The starting design is a 115-residue nanobody directed at a butyryltransferase from Pseudomonadota.

Target sequence: MLKSKTIQLRLVQEDDAEFITQLRGDEKYNTHLSKCDTSVEAQRLWIRAYKEDEQQKKQFYFIIERLDGTKCGTVRLYDFKGVSFCWGSWILNHEKTRYAALESALLVYQFGFDVLGFKKCHFDVRKDNHAVNKFHKKFGARLVGDTDLDYLYEIYPSDIEPMKLKCEKILGR

Starting binder: QLQLVESGGGLVQAGGSMRLSCAASRNVANMILGWHRQAPGKQRELVAKIYREYTYYADSVKGRFTISRDNTKNTVYLQMNSLKVEDTAVYYCAADDVPRDLVYWGQGTQVTVSS

Computed backbone of the complex, before any changes:
């Protein structure tokens, strides 16, 4: 359990399959999934496979909850390479708190850098996803390259310190 | 970018068998691979998914269809046995890159089951 002022992260369990399926949404499969939940059962089996990786500390997949337990998103740390981790599968729905994006990003970096001991983070963002690119740059991410479709970023513990301090002021209000 | 190309579809009589293939343009070993189908005028529906040794099948195809993958060829297969007229649809391959929230789709291959 990783706690912030308005939200918390907890590890995914099998009974989160309905929530995750709904959150990842019909838009990605270009369908409205049947209410008979065939996709939900597949998701449950998928979560079982993930728990094997979690046990071996190869990835960590979290439900983002409001402090009252209301599920409002997901986030994942994965792709552990040497001293670096990646994070993604980051989705927030309409139940999110005002600063949930900021709070969840801080919790991810705290977990990756302070708990797991990584020295840097790497990730890519679609070039046309302007809001997410702006968010990461504001957080201190360094542009280190690009592909045809994506910008490639790295971020270090020292890069997040200014935003971490700013967030303490924002969340203290 | 990832491209998926389906093959193996066509016309088959009820009770027959058919094998679909889907070739990926790059490594998909850590993605969830799957098959969906869409009959005319209906919504696209999940048929089967595979990740590592874990498989899932829709109730309508359990026991008749088998999904498999060959990671050395970046290919996923759907073996369809005991085919029924109700199995007639365009079959689509999907690769789900869950960490990036991206699902890639193939162009589809027609399967027609005649009585």
């Amino acid at each position: 359990m990783l706690k912030s002022k308005t939200i918390q992260l907890r590890l995914v369990q099998e009974d989160d399959a309905e929530f995750i399926t709904q959150l990842r949404g019909d838009e990605k499969y270009n369908t409205h999934l049947s209410k008979c939940d065939t996709s939900v059962e597949a998701q449950r089996l998928w979560i079982r496979a993930y728990k094997e990786d979690e046990q071996q500390k190869k990835q960590f997949y979290f439900i983002i909850e409001r402090l009252d337990g209301t599920k409002c998103g997901t986030v994942r740390l994965y792709d552990f390479k040497g001293v670096s981790f990646c994070w993604g599968s980051w989705i927030l729905n309409h139940e999110k708190t005002r600063y949930a994006a900021l709070e969840s990003a801080l919790l991810v970096y705290q977990f990756g850098f302070d708990v797991l001991g990584f020295k840097k983070c790497h990730f890519d963002v679609r070039k046309d996803n302007h809001a997410v690119n702006k968010f990461h740059k504001k957080f201190g991410a360094r542009l280190v390259g690009d592909t045809d479709l994506d910008y490639l970023y790295e971020i270090y513990p020292s890069d997040i310190e200014p935003m971490k301090l700013k967030c303490e002021k924002i969340l203290g209000r | 970018q990832l491209q998926l190309v389906e093959s193996g579809g066509g016309l088959v009589q009820a009770g027959g068998s058919m094998r679909l293939s889907c070739a990926a343009s790059r490594n998909v070993a850590n993605m969830i691979l799957g098959w969906h189908r869409q009959a005319p005028g209906k919504q696209r529906e999940l048929v089967a998914k595979i990740y590592r040794e874990y498989t899932y099948y829709a109730d309508s195809v359990k026991g008749r269809f088998t999904i498999s993958r060959d990671n050395t060829k970046n290919t996923v297969y759907l073996q369809m046995n005991s085919l029924k007229v109700e199995d007639t649809a365009v079959y689509y391959c999907a690769a789900d890159d869950v960490p990036r929230d991206l699902v890639y789709w193939g162009q589809g291959t027609q399967v027609t089951v005649s009585s």

All structures and outcomes here are computed, and none has been confirmed by experiment. Residues are numbered sequentially along each chain, not by an antibody scheme.

The binder's CDR1 and CDR2 loops rest against a target helix bearing Ala42, Leu45, Trp46 and Ala49, followed by the acidic Glu52 and Asp53. CDR3 reaches toward target Arg76 and Ser89, while its Asp96 and Asp101 form salt bridges with target Arg24. Each trial mutates the best design so far, called the parent, and is compared with it.

## Trial 1: Y54E

In this model, Y54E appears to leave the binder worse at binding the target. In CDR2, Tyr54 lies against target Ala49 and hydrogen-bonds to Glu52. The variant cannot be placed reliably, so its contacts are unknown, though repulsion between the glutamates is plausible. Tyr54 stays.

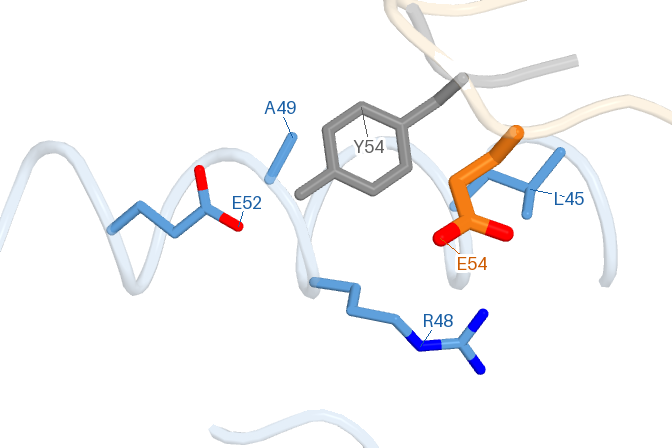
Y54E, with the old side chain gray, the new one orange, and target Leu45, Arg48, Ala49 and Glu52 blue. Each close-up shows one of several predicted models, with close polar atoms joined by dashes; the description keeps to bonds found in a majority of the models.

## Trial 2: D96E/D101N

The predicted affinity of D96E/D101N is far higher than the parent's. Both CDR3 salt bridges to target Arg24 disappear as the pose shifts. Binder Glu96 only grazes that arginine, while Asn101 hydrogen-bonds to it and meets target Leu33 and Ser34. A neutral amide can both donate and accept hydrogen bonds, which may suit this loop, but neither mutation is tested alone. Both carry forward.

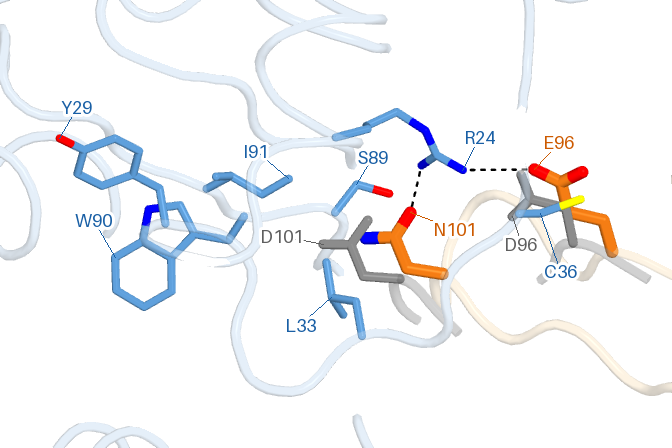
D96E/D101N near target Arg24, Leu33, Cys36 and Ile91.

## Trial 3: K49N/Y51F

Note that K49N/Y51F is expected to strengthen the complex. In CDR2, Lys49 hydrogen-bonds to target Asp37 and Thr38, whereas Asn49 makes little contact. Binder Phe51 keeps the tyrosine's contacts with target Trp46 and Ala49 and adds Leu45. The pose shifts, bringing binder Ile32 against target Ala42 and Leu45. Better nonpolar packing may explain the gain, and the pair is kept.

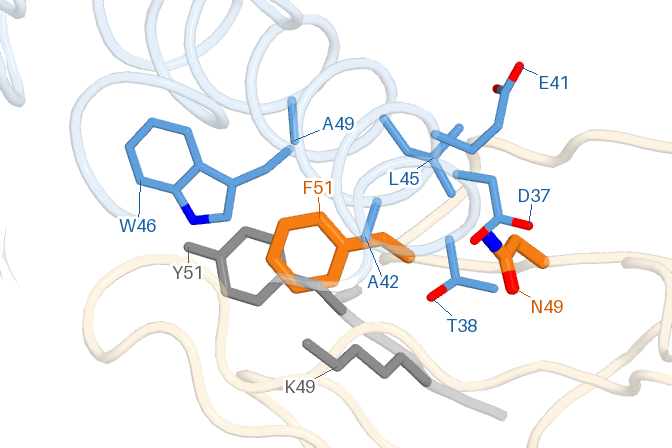
K49N/Y51F near target Asp37, Thr38, Leu45, Trp46 and Ala49.

## Trial 4: I32E

By the model's reckoning, the I32E variant is a weaker binder than the parent. In CDR1, Ile32 covers target Ala42, Leu45 and Trp46. Glutamate, in a different pose, forms a salt bridge with target Arg24 and a hydrogen bond with Trp46. These apparently fail to compensate for disturbing the nonpolar fit, and the mutation is dropped.

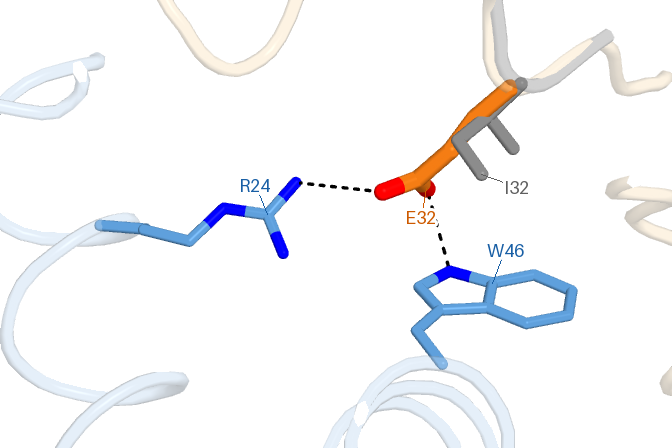
I32E near target Arg24 and Trp46, with the old binder laid onto the new pose.

## Trial 5: E53R

With E53R, predicted binding improves. In CDR2, Glu53 sits close to the like charge of target Glu52, and arginine turns that encounter into a salt bridge. Matching the charge likely outweighs the loss of a hydrogen bond between the binder's Pro99 backbone and target Arg24. Arg53 joins the parent.

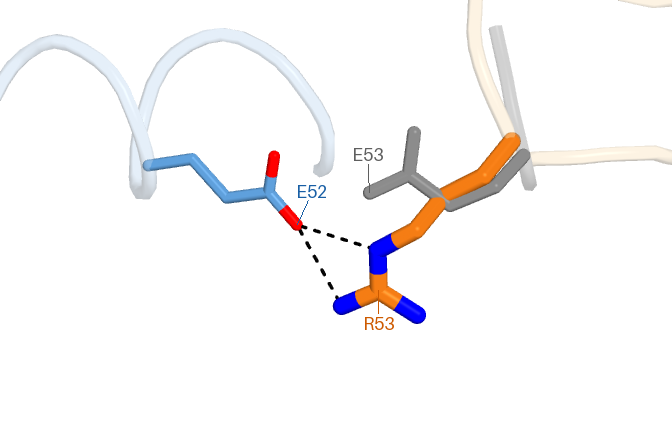
E53R beside target Glu52.

## Trial 6: P99Y

If P99Y is introduced, the computed verdict is impaired binding. In CDR3, Pro99 rests on target Trp46 and Arg76. Tyrosine keeps Arg76, reaches target Tyr78 and hydrogen-bonds to Gln59, but leaves Trp46. Binder Val98 also loses its backbone hydrogen bond to target Arg24, suggesting that the large ring unsettles the loop. Proline stays.

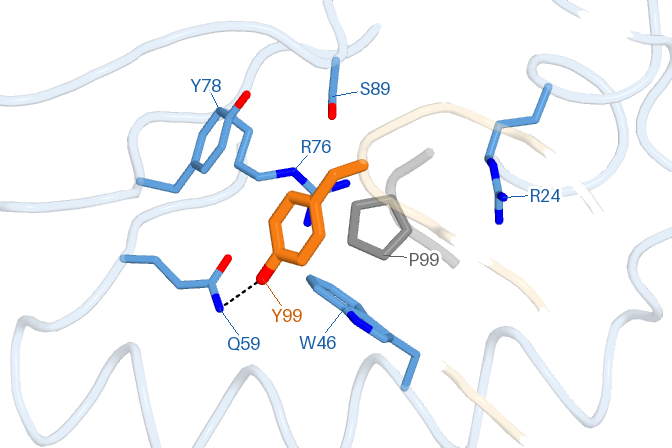
P99Y among target Trp46, Gln59, Arg76 and Tyr78.

## Trial 7: P99D

In this model, P99D appears to leave binding about the same. Aspartate forms a salt bridge with target Arg76 and touches Tyr78, but gives up Trp46. The pose shifts, and binder Val98 again loses its backbone bond. The charge pairing may offset these losses. The parent is retained.

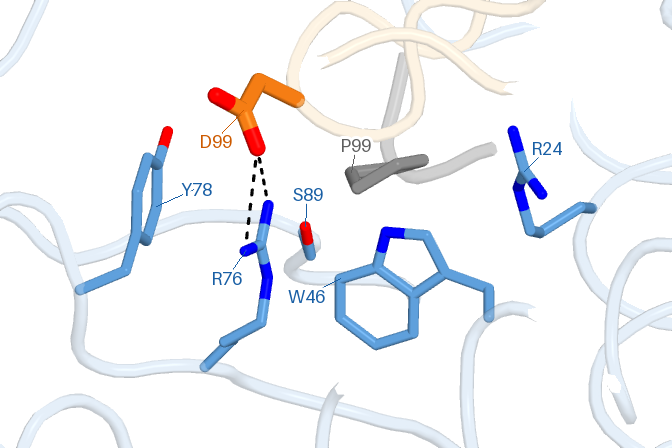
P99D among target Trp46, Arg76 and Tyr78.

## Trial 8: Y54M

The Y54M variant's modelled affinity seems lower than the parent's. Methionine touches the same target residues as tyrosine, namely Leu45, Arg48, Ala49 and Glu52, but lacks the hydrogen bond to Glu52. The hydroxyl, and perhaps the rigid ring, therefore seems valuable. The binder keeps Tyr54.

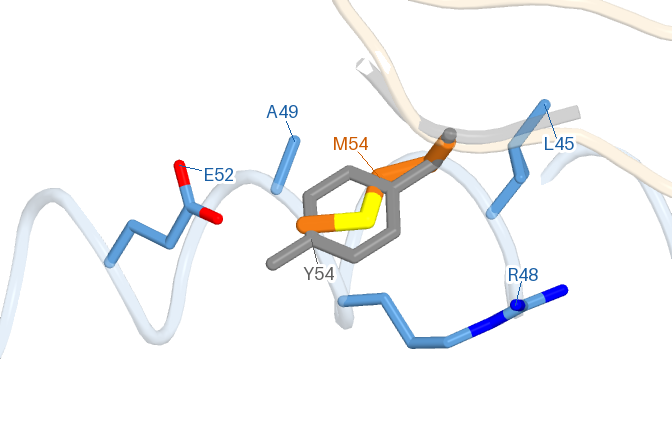
Y54M against target Leu45, Arg48, Ala49 and Glu52.

## Trial 9: F51W

F51W is expected to weaken the complex. Tryptophan still meets target Leu45 and Trp46 but loses Ala49, so the larger ring probably fits this helix face less well. The binder keeps Phe51.

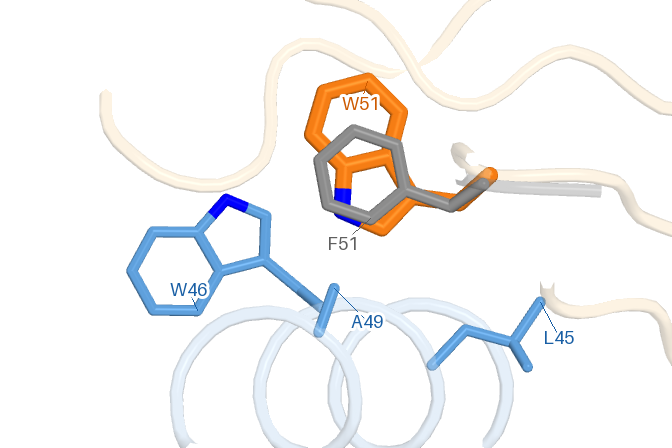
F51W against target Leu45, Trp46 and Ala49.

## Trial 10: R52K/P99W

By the model's reckoning, R52K/P99W binds more weakly than the parent. In CDR2, Arg52 forms a salt bridge with target Asp53 and a hydrogen bond with the Ala49 backbone, while lysine merely brushes both. Binder Trp99 spreads across target Arg24, Trp46, Tyr61, Arg76 and Ser89, and binder Ile32 loses touch with Trp46. Either mutation could be responsible, and neither is kept.

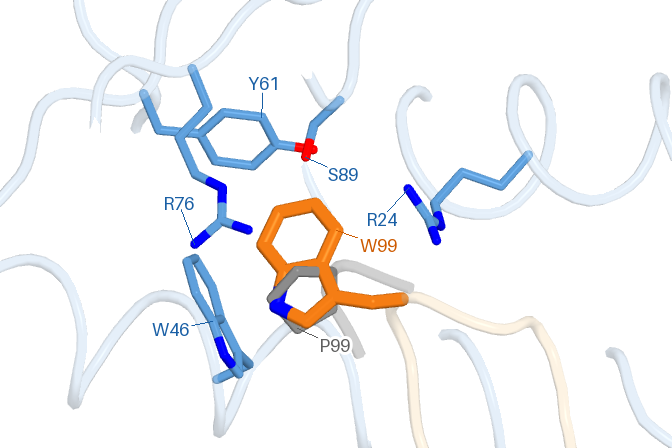
P99W among target Arg24, Trp46, Tyr61, Arg76 and Ser89.

## Trial 11: P99W

With P99W alone, predicted binding suffers. Tryptophan makes the same broad contacts, while binder Ile32 and Val98 both lose target Trp46. Its bulk seems to win surface at its neighbours' expense. This mutation suffices for a loss, leaving the effect of R52K unresolved. The parent stands.

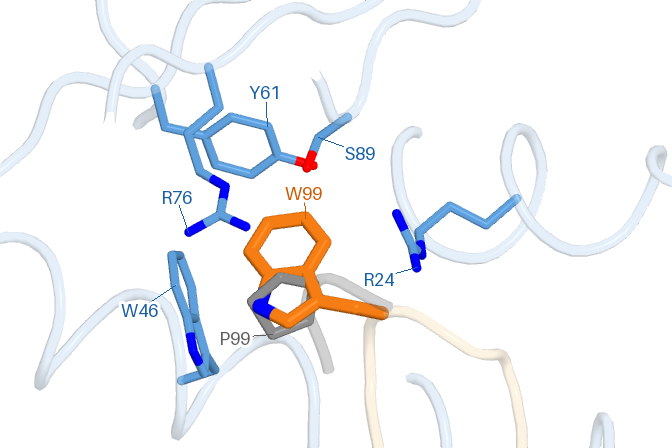
P99W with target Arg24, Trp46, Tyr61 and Arg76.

## Trial 12: I32V

If I32V is introduced, the computed verdict is improved binding. The shorter valine keeps target Ala42 but gives up Leu45 and Trp46, so its own contacts do not explain the gain. Elsewhere, binder Glu96 now lies against target Thr38 and hydrogen-bonds to the side chain and backbone of Ser39. A smaller residue may let CDR3 settle there. Val32 carries forward.

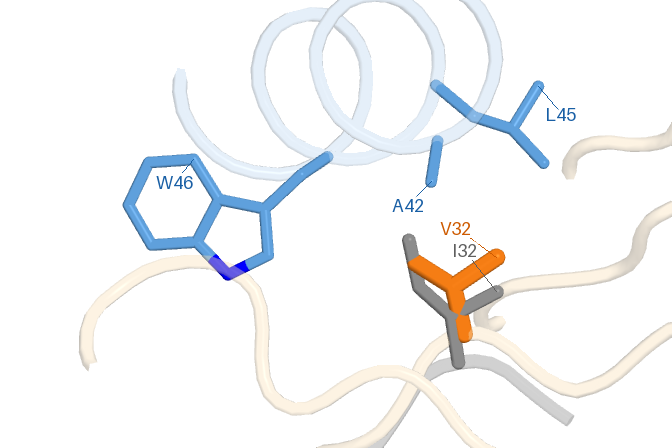
I32V near target Ala42, Leu45 and Trp46.

## Trial 13: V98Y

In this model, V98Y appears to leave the binder far worse at binding. In CDR3, Val98 nestles against target Ala42, Gln43 and Trp46, with its backbone bonded to Arg24. Tyrosine keeps those neighbours but trades that bond for one to the Gln43 backbone. The pose shifts, separating binder Pro99 from target Trp46 and breaking binder Glu96's bonds to target Ser39. The site is probably too tight for the ring, and valine stays.

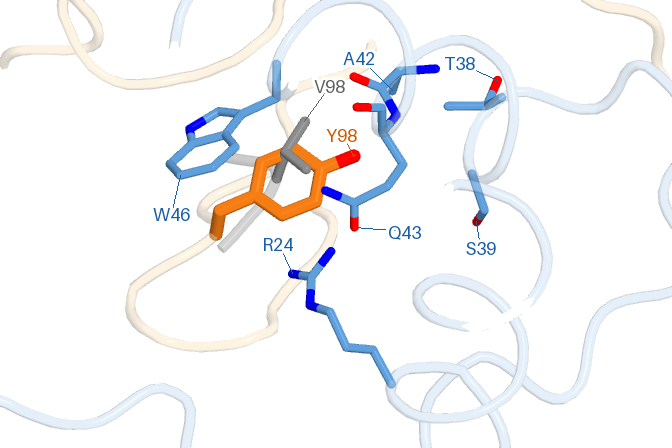
V98Y among target Arg24, Ser39, Ala42, Gln43 and Trp46.

## Trial 14: V32L/P99Y

The predicted affinity of V32L/P99Y is far lower than the parent's. Leucine regains target Leu45 and Trp46, and tyrosine again exchanges Trp46 for target Gln59 and Tyr78. The pose shifts and binder Glu96 loses its bonds to target Ser39. Added bulk at both sites may contribute, but P99Y was tested alone only on an earlier parent, so their shares are uncertain. Both are dropped.

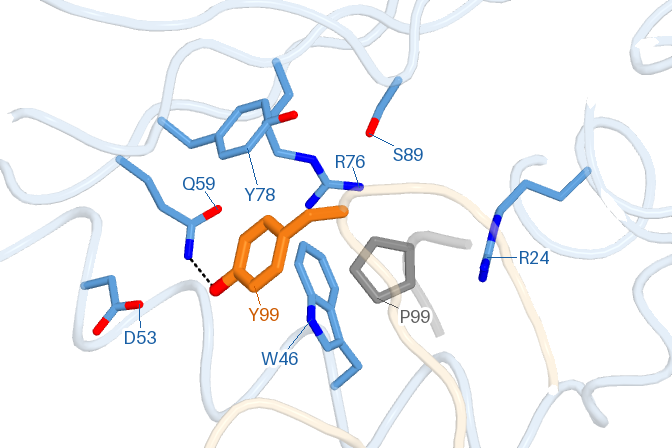
P99Y near target Trp46, Gln59, Arg76 and Tyr78.

## Trial 15: F51Y/V98N

Note that F51Y/V98N is expected to weaken the complex greatly. Binder Tyr51 keeps phenylalanine's contacts. Binder Asn98 hydrogen-bonds to target Gln43 but leaves Ala42, and in the shifted pose the bonds to target Ser39 vanish again. Polar groups may be costly on this largely nonpolar surface, though the two effects cannot be separated. Neither mutation is kept.

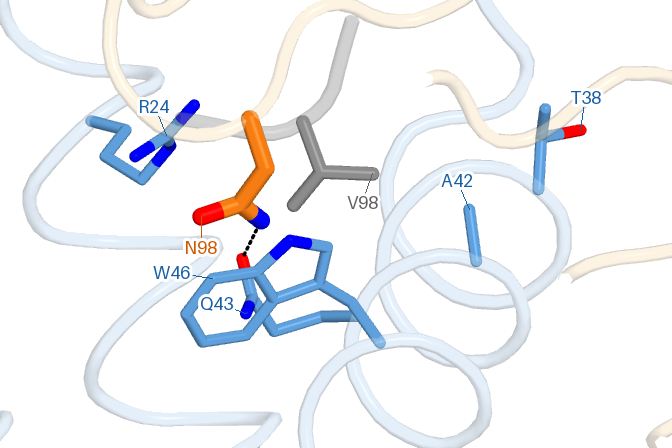
V98N among target Arg24, Ala42, Gln43 and Trp46.

## Trial 16: F51I

By the model's reckoning, the F51I variant binds about as well as the parent. Isoleucine holds target Leu45 and Ala49 but loses Trp46, which binder Val32 picks up. Binder Arg52 gains a salt bridge to target Glu52, while binder Glu96 loses some loop contacts. These exchanges seem to balance, suggesting that an aromatic ring is optional here. Phe51 stays.

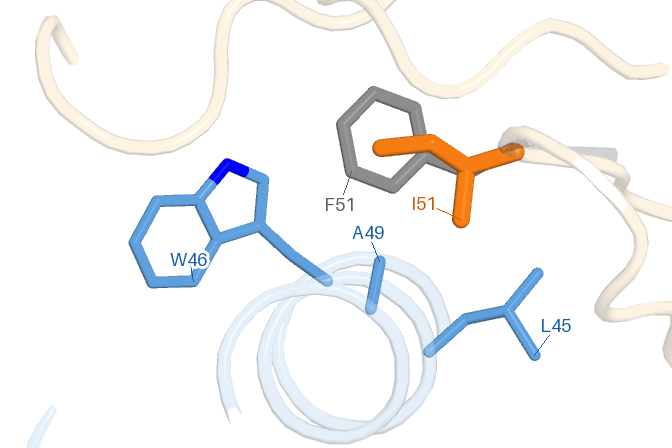
F51I against target Leu45, Trp46 and Ala49.

## The resulting design

The best design of the series carries I32V/K49N/Y51F/E53R/D96E/D101N and is predicted to bind far better than the start.

Final binder: QLQLVESGGGLVQAGGSMRLSCAASRNVANMVLGWHRQAPGKQRELVANIFRRYTYYADSVKGRFTISRDNTKNTVYLQMNSLKVEDTAVYYCAAEDVPRNLVYWGQGTQVTVSS

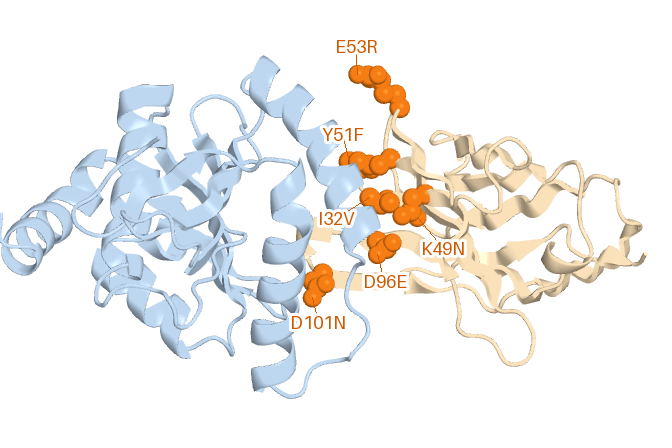
The final complex, with the target pale blue, the binder pale orange, and side chains that differ from the start as orange spheres.

The predictions favor a binder that covers the target helix from Ala42 to Ala49 with nonpolar side chains of modest size: valine at binder positions 32 and 98, and phenylalanine or isoleucine at 51. At the helix's acidic end, they favor binder Arg53 and the hydrogen-bonding Tyr54 facing target Glu52, with binder Arg52 paired to target Asp53. Binder Glu96 and Asn101, favored as a pair, supply hydrogen bonds to the target loop from Asp37 to Ser39. Binder position 99 accepts proline or aspartate beside target Arg76.

The predictions disfavor glutamate at binder positions 32, 53 and 54, tryptophan at 51, and large aromatic rings at 98 and 99. Against this target, a side chain's extra contacts seem to be worth little when its neighbours lose their hold on Trp46 or Ser39.